The target is the bacterial small ribosomal subunit protein bS6.

Target sequence: MTKGGKMLNKYESMVVITPTLSEENAKKENESIKDFIKKNGGEILNSDEWGKKRLAYQINKFKEGYYFINYFTLDSTKLTKLDRFYKLHEYVIRNNILTK

Starting minibinder sequence: GEEEDREIVELFIRVFRRAVRRGTSPADAAERFIAQYGDRLTVPAVRQIIRFLIHEATRATDEKLKDEIVEAIDIFMDFRDELLQ

Computed backbone of the complex, before any changes:
């Protein structure tokens, strides 16, 4: 909840990061995603790291990826901006965003 | 509507739990479920299934089971994307 009548909702987002990065660098990329959320007025409630996991289906010839689950608040009007951030992100190969 | 979505999600949960109890593949169960019930799966129902699976993967202490649940999540995300096309 923020001043100005913005609607803050709770979200759950799974992000899969390219296996071409080291685990340490994949973690840094997830921190950058969390920073983007905070920059847009959101709050990180929790973050889970599942490590490198096999994909059910190949994505751009990748058979695996680093899985992160981020739990956060965000103004619903900023979801399109986050979705675009994911789509333009060099190292994000799959994502979802689920409303709570 | 909501009742049908709730019913199909509950059915998947039962199928999933049976696979875990029997030590069979939750990922195979996900594929078979979509093959059998895909025409009745809506985007809201699939989203609820994905949410359920993420919670189960988070709680899983057995790494092989966790890997299978993650694979099931990917299967339903692909199906969701097909529905949204």
């Amino acid at each position: 909840m923020t001043k100005g009548g913005k609607m803050l909702n709770k979200y759950e987002s799974m992000v899969v990061i390219t296996p071409t990065l080291s685990e340490e660098n994949a973690k840094k990329e997830n921190e950058s995603i969390k920073d983007f959320i905070k920059k847009n007025g959101g709050e990180i409630l929790n973050s889970d790291e599942w490590g490198k996991k096999r994909l059910a289906y190949q994505i751009n010839k990748f058979k695996e990826g680093y899985y992160f689950i981020n739990y956060f608040t965000l103004d619903s009007t900023k979801l399109t901006k986050l979705d675009r951030f994911y789509k333009l992100h060099e190292y994000v190969i799959r994502n979802n965003i689920l409303t709570k | 509507g909501e009742e049908e979505d709730r019913e199909i999600v509950e059915l998947f949960i039962r199928v999933f739990r049976r696979a875990v109890r029997r030590g069979t593949s939750p990922a195979d169960a996900a594929e078979r479920f979509i093959a059998q019930y895909g025409d009745r799966l809506t985007v809201p129902a699939v989203r609820q299934i994905i949410r359920f699976l993420i919670h189960e993967a988070t709680r899983a202490t057995d790494e092989k089971l966790k890997d299978e649940i993650v694979e099931a999540i990917d299967i339903f995300m692909d199906f969701r994307d097909e529905l949204l096309q």

All structures and outcomes here are computed rather than measured, so real binding may differ.

After Asp67Tyr, in helix 4, the binder shows a loss in predicted affinity relative to the starting design, which serves as the baseline until a mutant beats it. The aspartate forms a salt bridge with target Lys53. Tyrosine instead lies against target Arg54 and Leu55 and hydrogen-bonds to the backbone of Arg54. Elsewhere, binder Glu31 and Asp74 lose their hydrogen bonds to target Tyr57 and the Ala56 backbone, respectively, which may outweigh the new contacts.

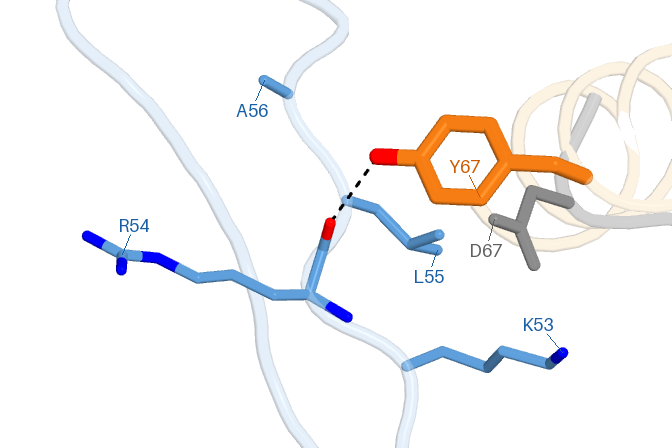
Asp67Tyr near target Lys53, Arg54 and Leu55, with the old side chain in gray, the new one in orange and target residues in blue. Only one of the repeated predictions is pictured each time, with dashes for its possible hydrogen bonds; the text counts only contacts that most of the models share.

Following Lys66Phe, also in helix 4, predicted binding is sharply reduced. The lysine rests against target Trp50, whereas the mutant cannot be placed reliably on the target. A rigid ring may fit poorly where a flexible chain lay, but there are no trustworthy new contacts to show it.

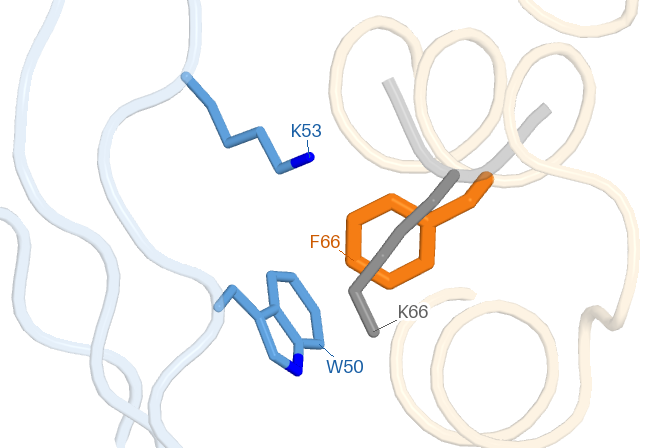
Lys66Phe beside target Trp50 and Lys53.

Here is how the Ile54Arg + Asp74Gln mutant fares: it is expected to bind far worse. Binder Ile54, in helix 3, touches target Glu12 and Trp50. Binder Asp74, in helix 4, hydrogen-bonds to the target's Ala56 backbone and Tyr67 and pairs with its Arg94. With both replaced, no dependable binding arrangement emerges, and neither replacement can be blamed alone.

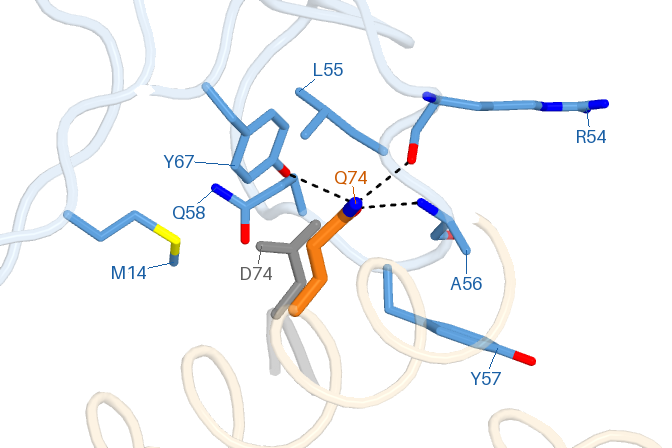
Asp74Gln with target Ala56, Tyr67 and their neighbors.

After Val70Tyr, the binder shows a large loss in computed affinity. The valine, in helix 4, nestles among target Trp50, Lys53 and Tyr67, all on strands. The mutant's position on the target is uncertain, so we can only infer that a space suited to valine is too tight for tyrosine.

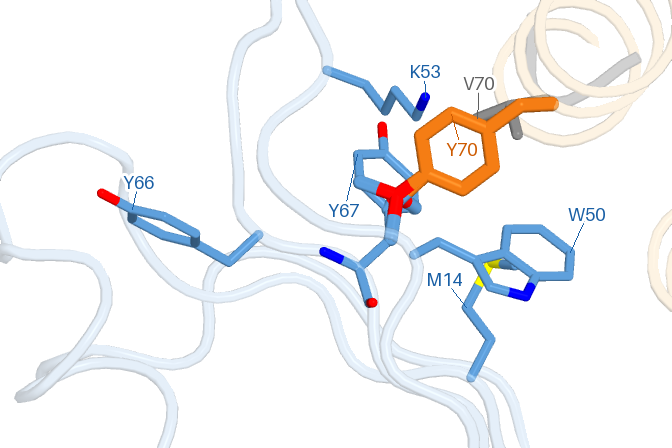
Val70Tyr among target Trp50, Lys53 and Tyr67.

Following Met77Tyr, further along helix 4, modelled binding is reduced. Both side chains contact target Met14, Arg94 and Asn96, and the mutant even adds a salt bridge from binder Arg51 to target Glu12. The contacts do not explain this loss.

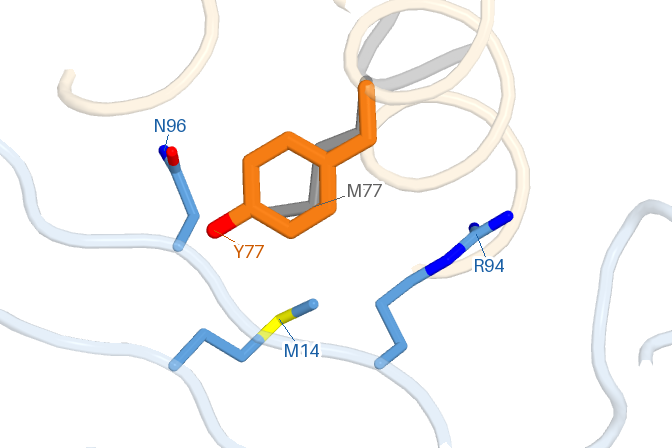
Met77Tyr with target Met14, Arg94 and Asn96.

As for the Glu71Leu + Met77Ile mutant, it is predicted to bind better, and both helix 4 replacements enter the baseline. Leucine keeps the glutamate's contact with target Ala56, plausibly a better match for that nonpolar side chain. Isoleucine retains only target Asn96 among the methionine's close partners. Meanwhile, binder Ile50 settles against target Leu98, binder Asp74 presses against target Arg94, and binder Arg80 hydrogen-bonds to target Asn96. The credit belongs to the pair, since neither replacement is tested alone.

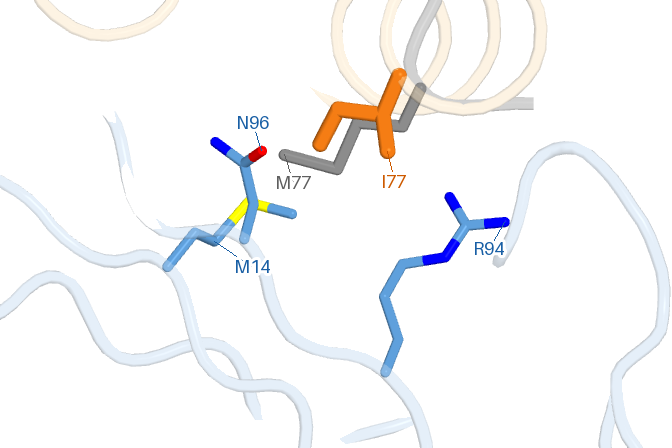
Met77Ile with target Met14, Arg94 and Asn96.

After Arg47Glu, in helix 3, the binder shows a gain in predicted affinity, and the replacement is carried forward. Arginine only grazes target Leu98 and Thr99, while glutamate sits against Leu98, although binder Arg51 loses its own contact with that leucine. No new salt bridge appears. Still, the target chain ends nearby in Lys100, so exchanging a positive charge for a negative one may suit this region.

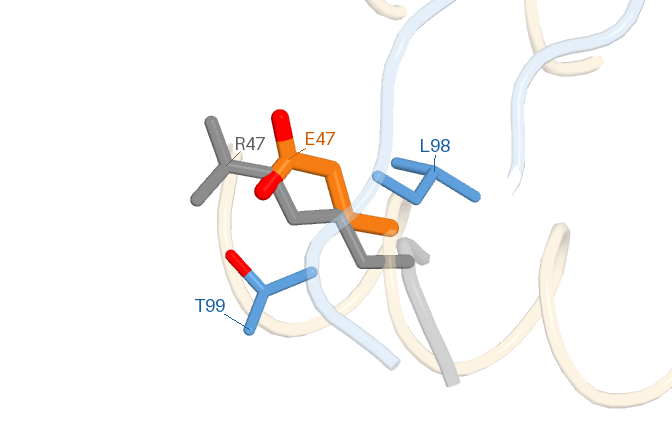
Arg47Glu beside target Leu98 and Thr99.

Following Thr58Tyr + Asp67Tyr, computed binding is greatly reduced. Binder Thr58, in helix 3, hardly reaches target Asp48, Trp50 and Tyr71; tyrosine lies against them and hydrogen-bonds to Asp48 and Tyr71. The tyrosine at binder position 67 trades the salt bridge with target Lys53 for contacts with target Leu55 and the Ala56 backbone. Binder Glu63 also loses Lys53, and binder Lys66 leaves target Trp50. The rings may win their contacts by displacing more useful ones.

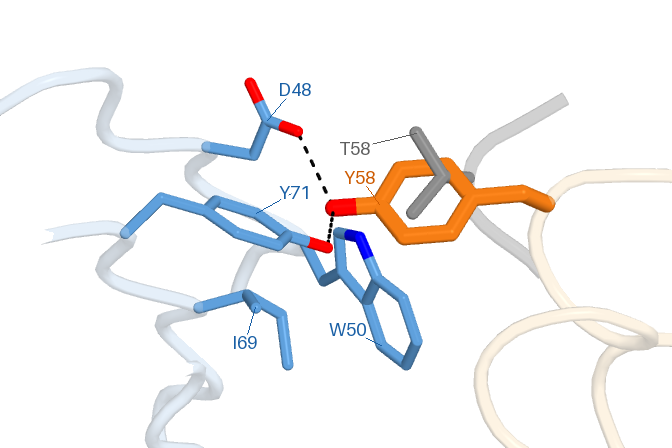
Thr58Tyr with target Asp48, Trp50 and Tyr71.

The verdict on Lys66Leu + Leu71Asp is that it should bind far worse, according to the prediction. At binder position 66, leucine touches target Lys53 in place of Trp50. At position 71, aspartate stays on target Ala56 but lacks the leucine's contact with target Arg54. The hydrogen bonds from binder Glu31 to target Tyr57 and from binder Asp74 to the Ala56 backbone disappear, and new ones elsewhere apparently fail to compensate.

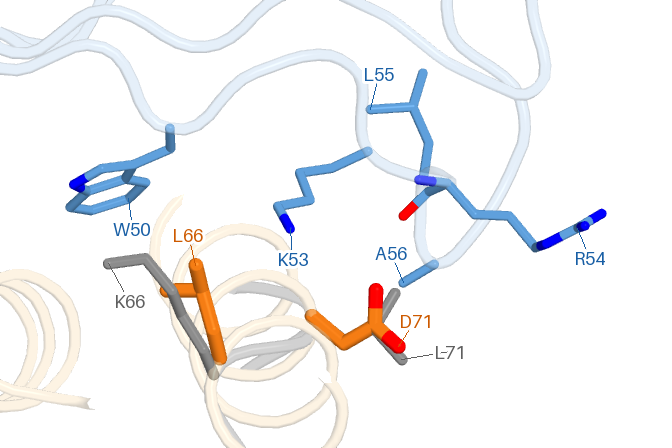
Lys66Leu + Leu71Asp near target Trp50, Lys53, Arg54 and Ala56.

After Asp74Glu, the binder shows a steep loss in expected affinity. Glutamate keeps the hydrogen bonds to the target's Ala56 backbone and Tyr67, and still touches its Arg94, but the salt bridge is gone. Binder Glu31 and Ile75 also lose contacts with target Tyr57. Because the charge is unchanged, the likely problem is geometry: one extra methylene can put a carboxylate out of place.

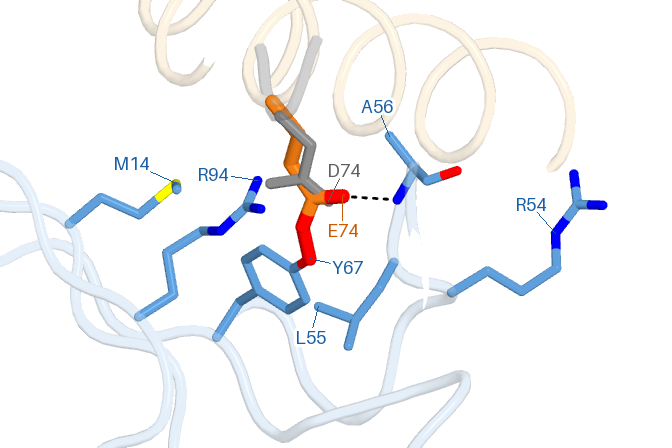
Asp74Glu among target Ala56, Tyr67 and Arg94.

Following Ile50Glu, in helix 3, predicted binding is enhanced, and this mutant becomes the baseline. Isoleucine offers only nonpolar contact with target Leu98. Glutamate preserves that contact and adds a hydrogen bond to target Asn96. A carbon stem with a polar tip seems well suited to a strand that presents a leucine beside an amide.

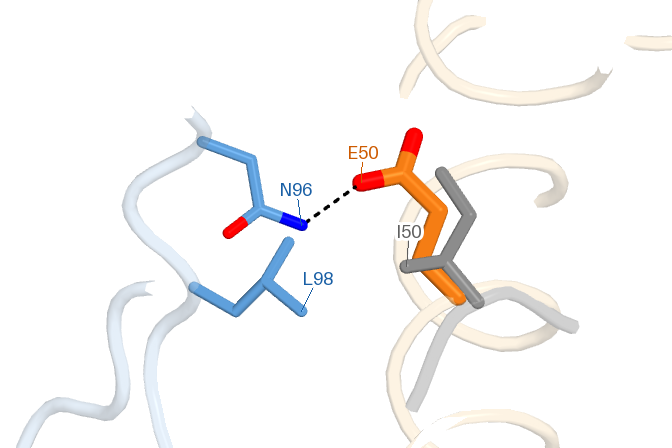
Ile50Glu beside target Asn96 and Leu98.

Here is how Asp74Gln fares on its own: it is modelled to bind worse. Glutamine retains the aspartate's hydrogen bonds, adds one to the backbone of target Arg54, and reaches target Leu55. Being neutral, however, it cannot form a salt bridge with target Arg94, which also loses contact with binder Ile77. Both longer side chains tried here forfeit that bridge, suggesting that aspartate's length and charge matter together.

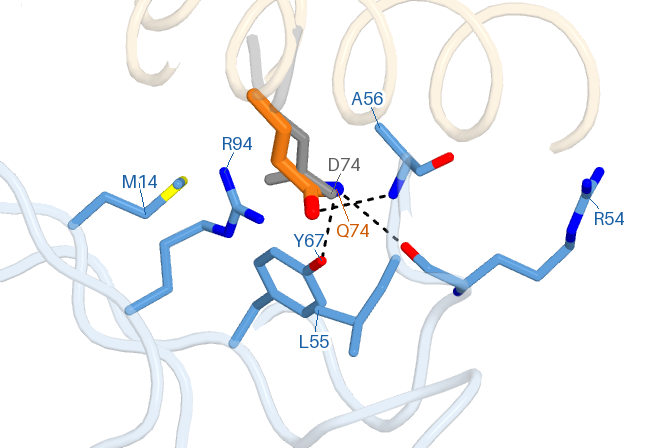
Asp74Gln with target Arg54, Ala56, Tyr67 and Arg94.

After Glu50Ile + Leu71Glu, which restores two starting residues, the binder shows a loss in computed affinity. Binder position 50 keeps target Leu98 but gives up the hydrogen bond to target Asn96. Binder Glu71 stays on target Ala56 and gains a salt bridge with target Arg54. Isoleucine has already ranked below glutamate at position 50, so that reversal could account for the loss, and the effect of Leu71Glu remains unclear.

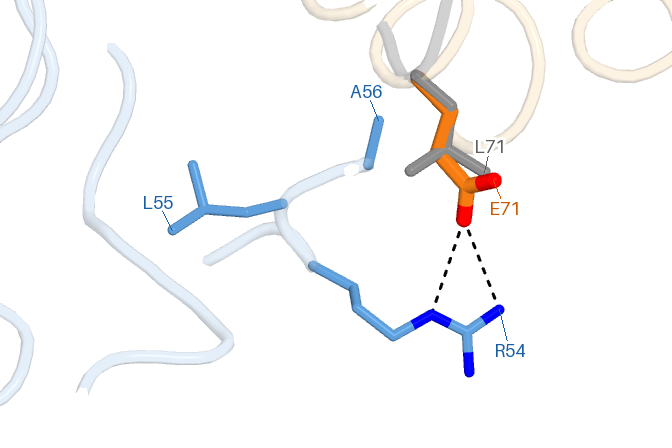
Leu71Glu near target Arg54, Leu55 and Ala56.

Following Lys66Gln + Ile73Val, both in helix 4, expected binding is reduced. In the baseline, both residues lean on target Trp50. Glutamine turns to hydrogen-bond with target Lys53, which loses its salt bridge to binder Glu63, and the shorter valine keeps only target Met14. Less cover for the tryptophan ring is a plausible cost, though the two replacements cannot be separated.

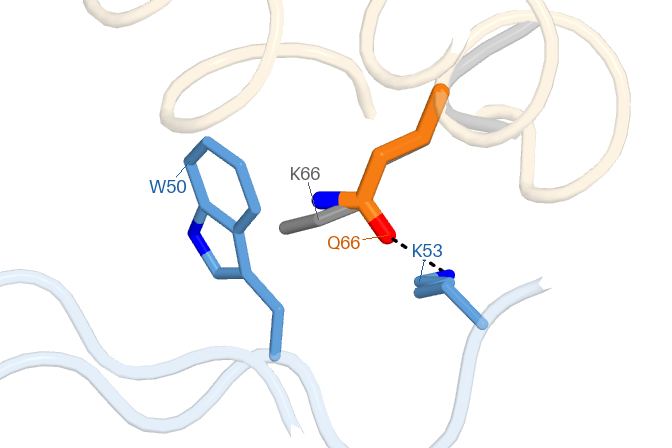
Lys66Gln beside target Trp50 and Lys53.

As for the Thr58Phe mutant, it is predicted to bind worse. Phenylalanine makes firm contact with target Asp48, which threonine merely brushes, but a nonpolar ring is a poor partner for a carboxylate. Binder Lys66 comes off target Trp50, and binder Asp74 loses its bond to the target's Ala56 backbone. Both mutants with a ring at position 58 lose that Lys66 contact, hinting that bulk here shifts the binder.

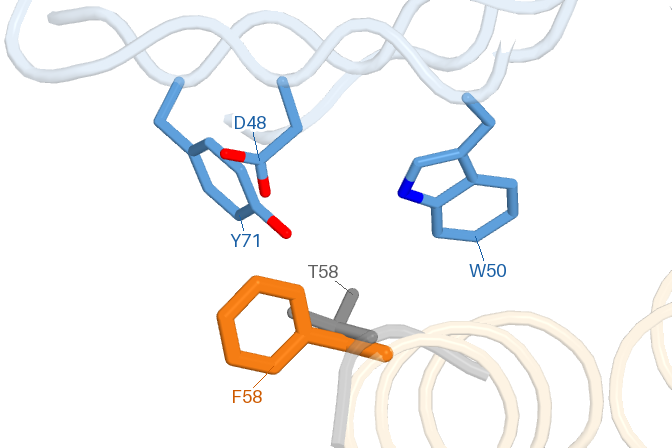
Thr58Phe with target Asp48, Trp50 and Tyr71.

After Glu50His + Leu71Met, the binder shows a large loss in modelled affinity. Histidine, like glutamate, hydrogen-bonds to target Asn96 and touches target Leu98, while methionine, like leucine, rests on target Ala56. Binder Ile77 even gains contact with target Met14, so the contacts leave the result unexplained. Losing the negative charge at position 50 is one possible cause.

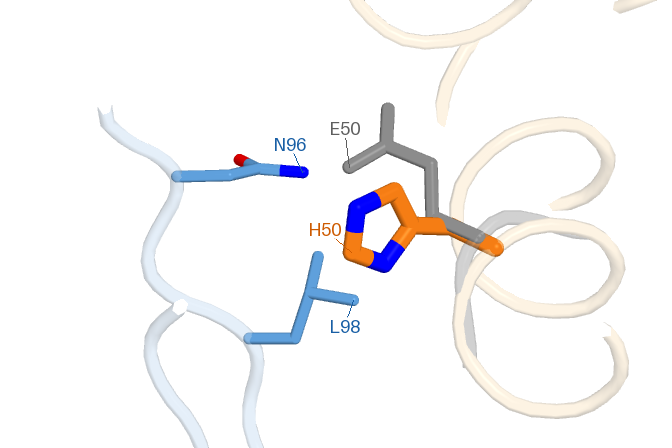
Glu50His beside target Asn96 and Leu98.

Following Asp67Trp, predicted binding is essentially unaltered, and the baseline keeps its aspartate. Tryptophan spreads across target Trp50, Lys53, Leu55 and Tyr67. In exchange, the salt bridges from binder positions 63 and 67 to Lys53 are lost, and binder Ile54 parts from target Trp50 and Ile69. Broad packing appears to offset these losses, which suggests that the bridges are replaceable.

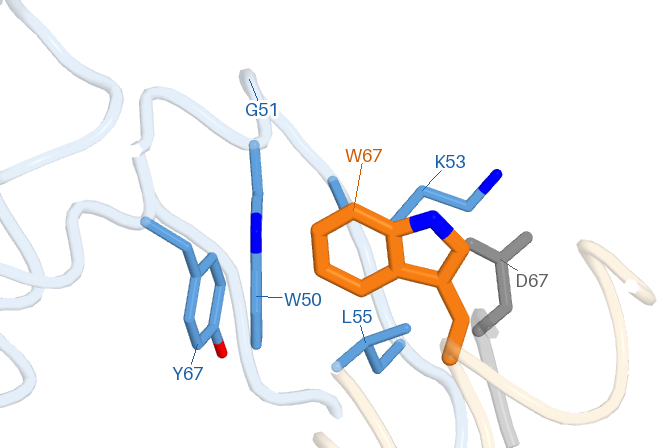
Asp67Trp among target Trp50, Lys53, Leu55 and Tyr67.

The verdict on Ile54Phe is that it is expected to bind far worse. Isoleucine fits against target Glu12, Trp50 and Ile69. Phenylalanine reaches additionally to target Met14, Asn96 and Leu98 but abandons Trp50, and binder Asp74 loses its hydrogen bond to the target's Ala56 backbone. The larger ring may prop the binder out of position, even while touching more residues.

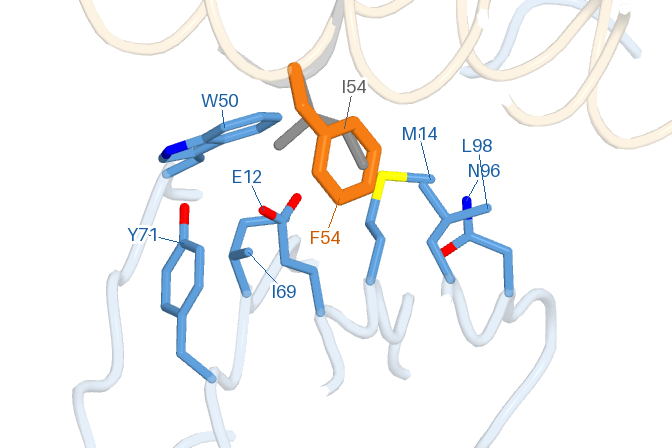
Ile54Phe with target Glu12, Met14, Trp50, Ile69, Asn96 and Leu98.

After Glu50Gly + Ile75Val, the binder shows a large loss in predicted affinity. Glycine has no side chain to bond with target Asn96 and scarcely reaches target Leu98. Valine, in helix 4, keeps the isoleucine's contact with target Tyr57 but loses Ala56, and binder Ile54 slips off target Ile69. Both replacements thin the interface, and glycine may also destabilize helix 3.

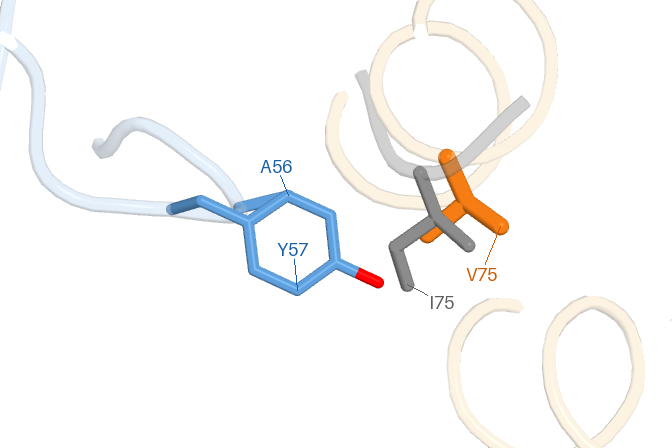
Ile75Val beside target Ala56 and Tyr57.

The best design overall therefore carries Arg47Glu + Ile50Glu + Glu71Leu + Met77Ile. It is predicted to bind far better than the starting design, and its interface is modelled with confidence.

Final sequence: GEEEDREIVELFIRVFRRAVRRGTSPADAAERFIAQYGDRLTVPAVEQIERFLIHEATRATDEKLKDEIVLAIDIFIDFRDELLQ

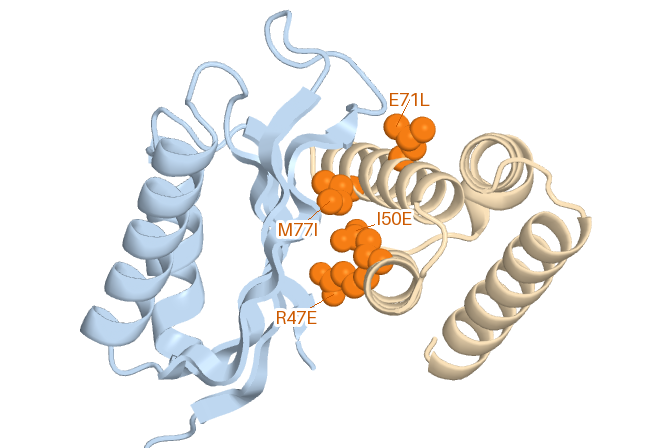
The whole final complex, with the target in pale blue, the binder in pale orange and the side chains that differ from the start as orange spheres.

Against this target, the predictions favor an interface carried by binder helices 3 and 4, with compact nonpolar side chains at its center. Binder Ile54, Ala57, Val70 and Ile73, together with Lys66, surround target Trp50. Binder Leu71 and Ile75 cover the target loop at Ala56, and binder Ile77 meets target Arg94 and Asn96, although the benefit of Leu71 and Ile77 is shown only for the pair.

Around this center, the predictions favor acidic residues. Binder position 74 does best with aspartate, which links the target's Ala56 backbone, Tyr67 and Arg94. Glutamate is preferred at binder positions 47 and 50, beside target Leu98, with Glu50 also bonding to target Asn96. In support, binder Asp78 pairs with target Arg94, binder Glu31 bonds to target Tyr57, and binder Glu63 and Asp67 pair with target Lys53, though tryptophan does about as well at position 67.

The predictions disfavor the aromatic replacements tried at binder positions 54, 58, 66, 70 and 77, tyrosine at 67, and longer side chains at 74. Added contacts seldom pay when they loosen the packing around target Trp50 or disturb the network around binder Asp74.